User: The target is dual specificity protein phosphatase 1-like, from Maleae.

Target sequence: MDPIDESFKKQIATLLRVIHVTRCSKEDNVPCQIEEGLFLGSIGAANNKDELKNLNITHILTVANSLAPAYPNDFVYKVINVADRVCTDLKQHFDECIDYIDEATRSGGGVLVHCFVGRSRSVTIIVAYLMKKHGMSISQALEHVKSRRPQASPNAGFISQLESFERSLCADEENKTT

Starting minibinder: SEELIRRVVEVMRDYLDEKFGQPESEKDLVPIRKLAKELRRTIAAAKKKGGPESKIKAEIQERVLAILEAKIAAH

Predicted complex (target, then binder):
């Protein structure tokens, strides 16, 4: 870690204190278990190395802009560089993210899916996963996620993309049975 | 130093986009305006204190303030 990275961390911590964003780094630092081997959280969870090890997390899926791997020698990372905006095309990454989650759990480890706040981008990926792998509707998947992390609230653009994904999954199931 | 400022501001943009989203009503703007007011106060304090570290802090906070003001103006 070079001196610029230490200065960077100091400036971030200072600014987060000024704008009262202590929840992500201090009070919201434990991954929320969604199911066996699948966890959801904020940057605070992603920076909690001891808890990640305790939970047998081996893989980290980062769905955020400008968030670099904190522990590249300890975990396997996949980074999807996307902003949390209604116009962001997150759906183009659904299948690649779902495959990554499957690979991590098949290897016997766990996966943390996270964004900055753990409210929107990472939640959207997990909802897409639950829809494809377990046949849940959007409502069922989001209700399940909210039961484990009440602040889960994807932006309206991501909700629209999940609706489109649901329709494509239903069409694929009909074609397979015919 | 410009690299440091740019990196910090990009991280804060990513956070603020998720935290505040796209404001849809005047109710959504209240917390954004409140934070902007707090930043104006801390920028003024940093400029009064002076020195190289306080100048970097003020510059970062001014750019973050511009992000908040753009969200207000886009509504």
């Amino acid at each position: 870690m070079d001196p610029i990275d230490e200065s960077f961390k100091k400036q971030i911590a200072t600014l987060l204190r000024v704008i009262h964003v202590t929840r992500c780094s201090k009070e919201d630092n434990v991954p929320c278990q969604i199911e066996e081997g699948l966890f959801l959280g904020s940057i605070g969870a992603a920076n909690n190395k001891d808890e990640l090890k305790n939970l047998n997390i081996t893989h980290i899926l980062t769905v955020a802009n400008s968030l670099a791997p904190a522990y590249p020698n300890d975990f396997v990372y996949k980074v999807i560089n996307v902003a949390d905006r209604v116009c962001t095309d997150l759906k183009q990454h659904f299948d690649e993210c779902i495959d990554y989650i499957d690979e991590a759990t098949r290897s016997g480890g766990g996966v943390l899916v996270h964004c900055f706040v753990g409210r929107s981008r990472s939640v959207t990926i997990i909802v897409a996963y639950l829809m494809k792998k377990h046949g849940m509707s959007i409502s069922q998947a989001l209700e399940h996620v909210k039961s484990r992390r009440p602040q889960a609230s994807p932006n309206a653009g991501f909700i629209s993309q999940l609706e489109s994904f649901e329709r494509s999954l239903c069409a694929d199931e009909e074609n397979k049975t015919t | 130093s410009e690299e440091l400022i740019r990196r910090v501001v990009e991280v804060m943009r990513d956070y603020l986009d998720e935290k505040f989203g796209q404001p849809e009503s005047e109710k959504d703007l209240v917390p954004i305006r409140k934070l902007a007011k707090e930043l104006r106060r801390t920028i003024a304090a940093a400029k009064k204190k002076g020195g190289p570290e306080s100048k970097i802090k003020a510059e970062i906070q001014e750019r973050v303030l511009a992000i908040l003001e753009a969200k207000i103006a886009a509504h």

Reply: Every structure and binding effect discussed here is computed rather than measured.

User: What does M12F/Y15I/Q61F do to the binder?

Reply: It brings a large predicted loss. In the starting design, binder Met12 rests against target Leu15, Leu16 and Ile19, binder Tyr15 against target Ile19, Phe116 and Val117, and binder Gln61 against target Leu15. The variant has no reliable placement. Its new side chains are all hydrophobic, so shape may be the problem, but no single change can be blamed.

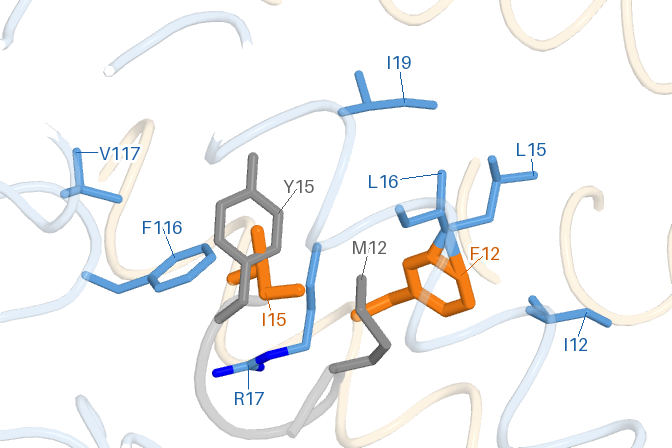
Y15I and M12F near target Leu15, Leu16, Ile19 and Phe116, with old side chains gray, new ones orange and target residues blue. The close-ups each come from a single predicted structure, whose polar contacts are dashed; a bond that most other predictions lack is treated as absent in the text.

User: What about E18L?

Reply: Predicted affinity is far lower. Binder Glu18, on the first helix, hydrogen-bonds to the backbone of target Phe116, Val117, Arg119 and Ser120 and forms a salt bridge with target Arg121. Backbone amides beside an arginine make a good site for an anion. Leucine cannot supply one, which probably explains why no dependable binding mode emerges.

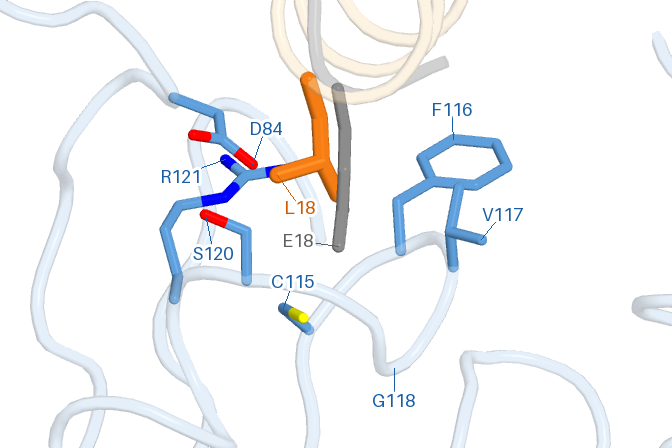
E18L overlaid on the earlier pose, beside target Phe116, Val117, Ser120 and Arg121.

User: How does L4Y/V8I/Q22L fare?

Reply: It is a much poorer predicted binder. Binder Leu4 lies against target Ser7 and Phe8, and binder Val8 against target Phe8, Gln11 and Ile12, while the binder's loop residue Gln22 only grazes target Val86. Larger side chains at positions 4 and 8 might crowd the target helix, but the variant's placement is too uncertain to tell.

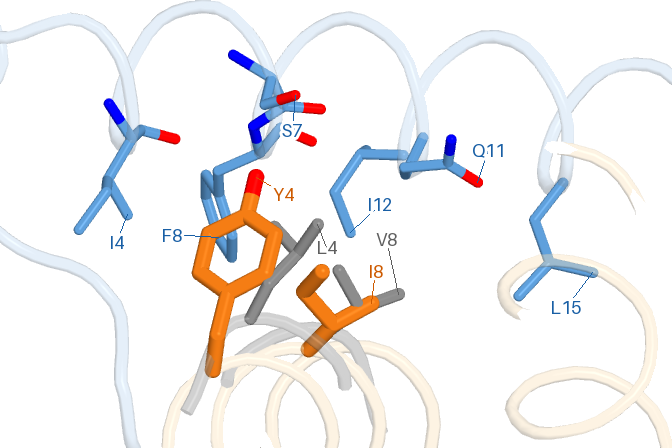
V8I and L4Y overlaid on the earlier pose, near target Ser7, Phe8, Gln11 and Ile12.

User: And E3R/M12P?

Reply: This pair is expected to hurt badly, and it gives no trustworthy complex. Binder Glu3 has no stable target contact, so suspicion falls on Pro12. Proline gives up methionine's reach toward target Leu15, Leu16 and Ile19, and lacks the amide hydrogen a helix needs.

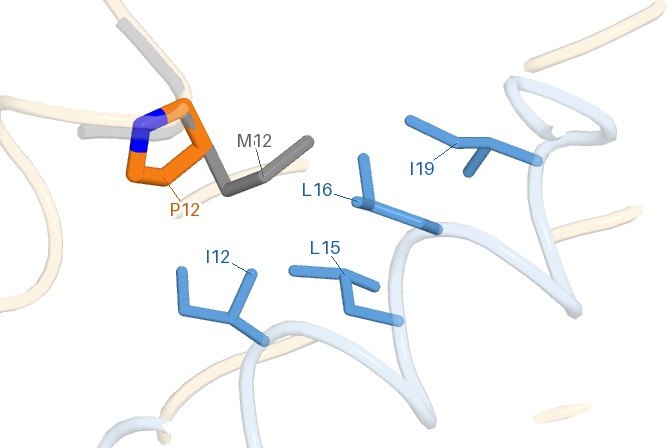
M12P overlaid on the earlier pose, facing target Ile12, Leu15, Leu16 and Ile19.

User: What happens with Y15D?

Reply: The modelled interface deteriorates severely. The ring of binder Tyr15 spans target Ile19 on the helix and Phe116 and Val117 on the loop, whereas the aspartate variant cannot be placed reliably. A short, charged side chain probably fills this space poorly and is costly to bury.

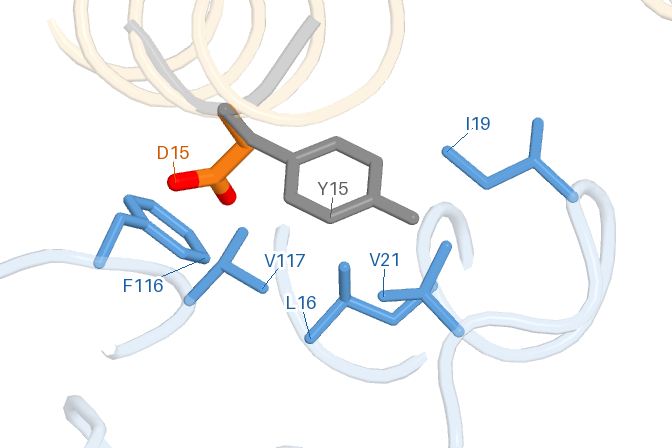
Y15D overlaid on the earlier pose, among target Ile19, Val21, Phe116 and Val117.

User: What does R13Y/E18I give?

Reply: A large predicted loss, with no convincing bound arrangement. Replacing binder Arg13 removes a like charge near target Arg85, but isoleucine cannot make the hydrogen bonds or salt bridge of the Glu18 side chain. Given E18L, the missing carboxylate is the likelier cause. The starting design remains the current lead.

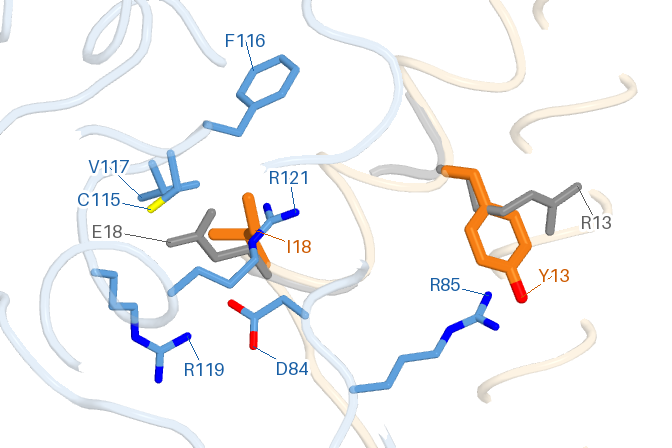
E18I and R13Y overlaid on the earlier pose, near target Arg85, Phe116, Arg119 and Arg121.

User: How about K19R/E53Q?

Reply: It is a better predicted binder and becomes the current lead. Binder Arg19 keeps the lysine's main-chain hydrogen bond to target Arg119 and adds one to the backbone of target Ile19. Binder residue 53 trades a faint contact with target Lys10 for faint ones with Ile4, Ser7 and Gln11. Meanwhile, binder Arg7 loses its salt bridge to target Asp5, and binder Arg7 and Val11 come off target Phe8. The added bond may help, but neither change is isolated.

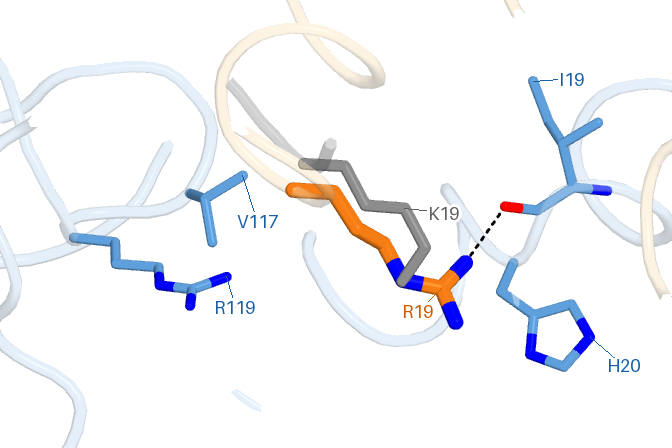
K19R beside target Ile19, His20, Val117 and Arg119.

User: What comes of V11M/Q53E/K57R?

Reply: Predicted affinity is higher, and all three changes carry forward. On the binder's third helix, the restored Glu53 hydrogen-bonds to target Ser7 and lies against Ser7 and Gln11. Binder Arg57 hydrogen-bonds to target Gln11, which the lysine only brushes. Binder Met11 keeps valine's contact with target Phe116 but not Ser66, and binder Gln22 settles against target Val86. Firmer polar anchoring of the third helix is a plausible reason, though the credit cannot be divided.

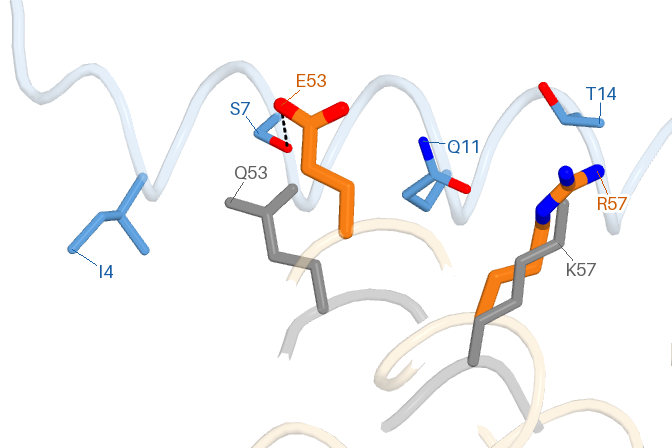
Q53E and K57R facing target Ile4, Ser7, Gln11 and Thr14.

User: And E10Q/R19A/R57E?

Reply: Predicted affinity falls far below that of the current lead, leaving no credible pose. Binder Glu10 only skims target Ser66, but binder Arg19 hydrogen-bonds to target Ile19 and His20, and binder Arg57 to target Gln11. Truncating one arginine or reversing the other's charge could matter, and this variant does not separate the possibilities.

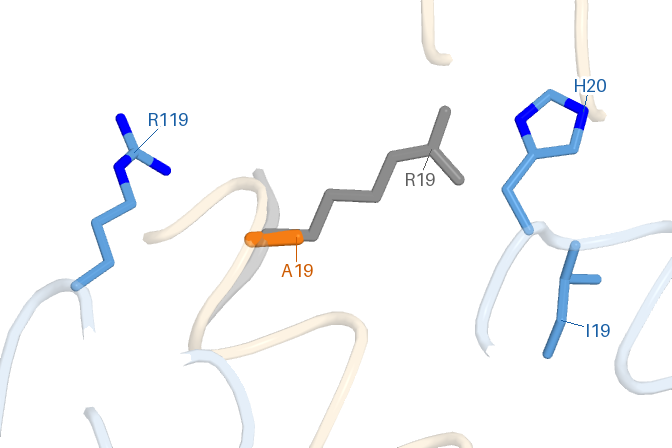
R19A overlaid on the earlier pose, near target Ile19, His20 and Arg119.

User: What is the effect of D17N?

Reply: It is expected to hurt greatly. Binder Asp17 forms a salt bridge with target Arg85, and with asparagine the binder has no well-defined position. The two side chains are nearly the same size, so the negative charge appears to be what counts.

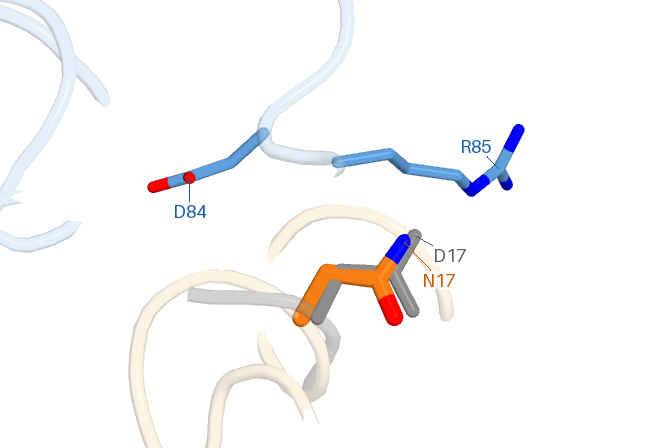
D17N overlaid on the earlier pose, beside target Asp84 and Arg85.

User: How does Y15L compare?

Reply: It is a far poorer predicted binder, with no reliable fit. In the current lead, binder Tyr15 touches target Ile19, Val21, Cys24, Phe116 and Val117 and hydrogen-bonds to the backbone of Ile19 and His20. Leucine has neither the ring nor the hydroxyl. Alongside the losses with aspartate and the isoleucine-containing variant, this suggests that hydrophobicity alone is not enough here.

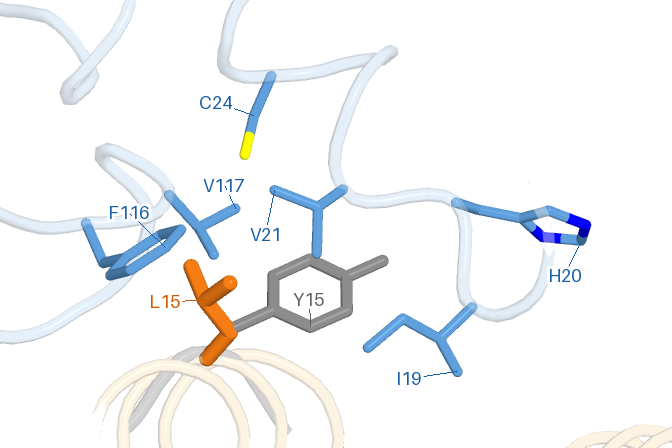
Y15L overlaid on the earlier pose, among target Ile19, His20, Val21, Cys24 and Phe116.

User: What about E53S/V64L?

Reply: The result is a large predicted loss. Binder Ser53 lacks the glutamate's hydrogen bond to target Ser7 and hardly reaches Gln11, while binder residue 64 stays marginal. Further away, binder Asp14 loses target Ser66, binder Tyr15 loses its bond to target His20, and binder Arg19 nears the like-charged target Arg119. Either change might be unsettling the wider interface.

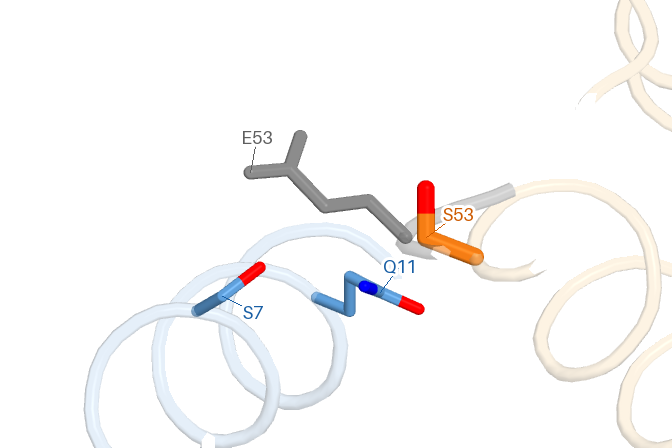
E53S next to target Ser7 and Gln11.

User: What does L35K/E38D do?

Reply: The modelled interface deteriorates. On the second helix, binder Leu35 covers target Ile19 and binder Glu38 grazes target Val18, but neither replacement holds a contact. The binder shifts: its Leu4 gains target Ile12, while its Met12 leaves target Leu15 and its Tyr15 leaves target Ile19. Putting lysine beside a hydrophobic patch is the likelier cause.

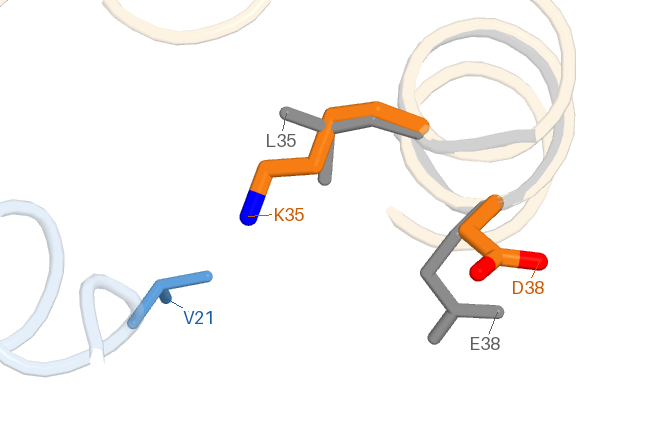
L35K and E38D with target Val21, the old binder overlaid on the new pose.

User: And Q61A?

Reply: This is a predicted gain, and Ala61 joins the current lead. Binder Gln61 leans on target Leu15, which alanine scarcely reaches. Binder Arg57 now meets that leucine and binder Met11 reaches target Leu16, although binder Arg19 stops packing against target His20. The smaller side chain may give its neighbours room to settle.

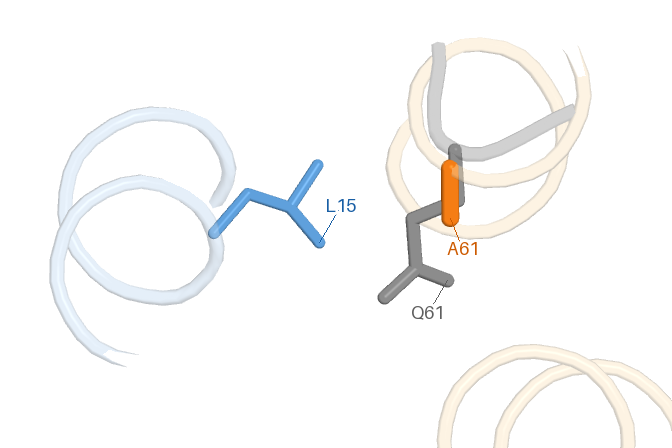
Q61A beside target Leu15.

User: What happens with R19L?

Reply: Predicted affinity is essentially unchanged, and the current lead keeps Arg19. Leucine gives up the hydrogen bonds to target Ile19 and His20 and only brushes Val117 and Arg119, while binder Glu18 loses its main-chain bond to target Arg119. Removing a like charge near target Arg23 may compensate. Arginine therefore looks dispensable here, which cautions against attributing the earlier combined outcomes to position 19 alone.

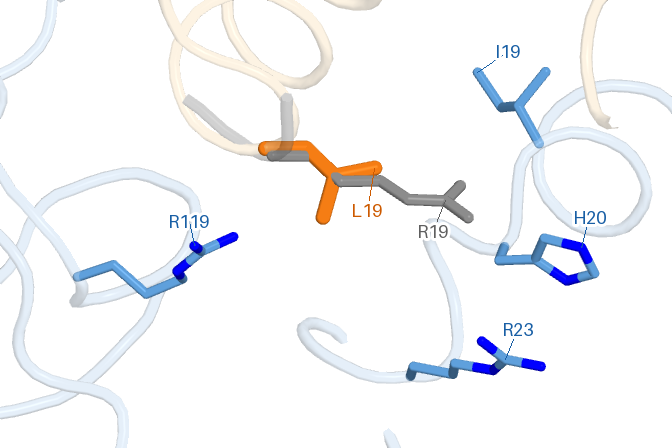
R19L near target Ile19, His20, Arg23 and Arg119.

User: Which design is best overall?

Reply: The one carrying V11M/K19R/K57R/Q61A, a far better predicted binder than the start, with a confidently modelled interface.

Its sequence: SEELIRRVVEMMRDYLDERFGQPESEKDLVPIRKLAKELRRTIAAAKKKGGPESKIRAEIAERVLAILEAKIAAH

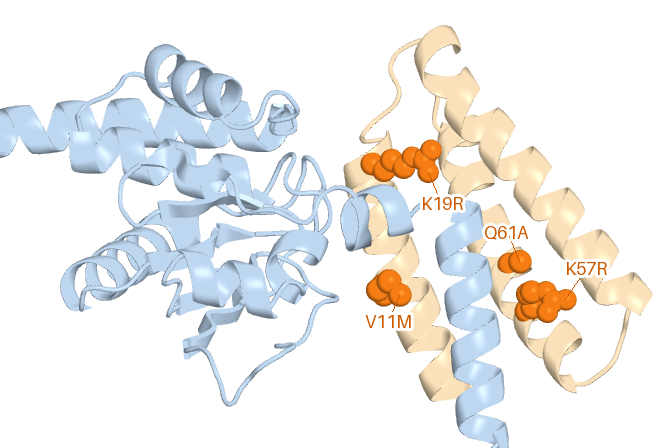
The whole final complex, with the target pale blue, the binder pale orange and side chains that differ from the start as orange spheres.

User: What does this target want from a binder?

Reply: The predictions favor three anchors on the binder's first helix, each supported by single changes. Glu18 offers a carboxylate to the target loop from Phe116 to Arg121, Asp17 pairs its charge with target Arg85, and Tyr15 sets a hydrogen-bonding aromatic side chain between the target's helix and loop.

Around these, the models favor hydrophobic side chains at binder positions 4, 8, 11, 12, 35, 39 and 60, covering target Phe8, Ile12, Leu15, Leu16 and Ile19. Binder Glu53 and Arg57 add hydrogen bonds to target Ser7 and Gln11. These preferences rest on contacts and combined changes, so they are less certain. Binder position 61 does better with small alanine than with glutamine, and position 19 accepts arginine or leucine.

The predictions argue against neutralizing either anchoring acid or replacing Tyr15 with a smaller residue. More tentatively, they disfavor proline in the first helix, extra bulk at positions 4, 8 and 12, and a charge at position 35.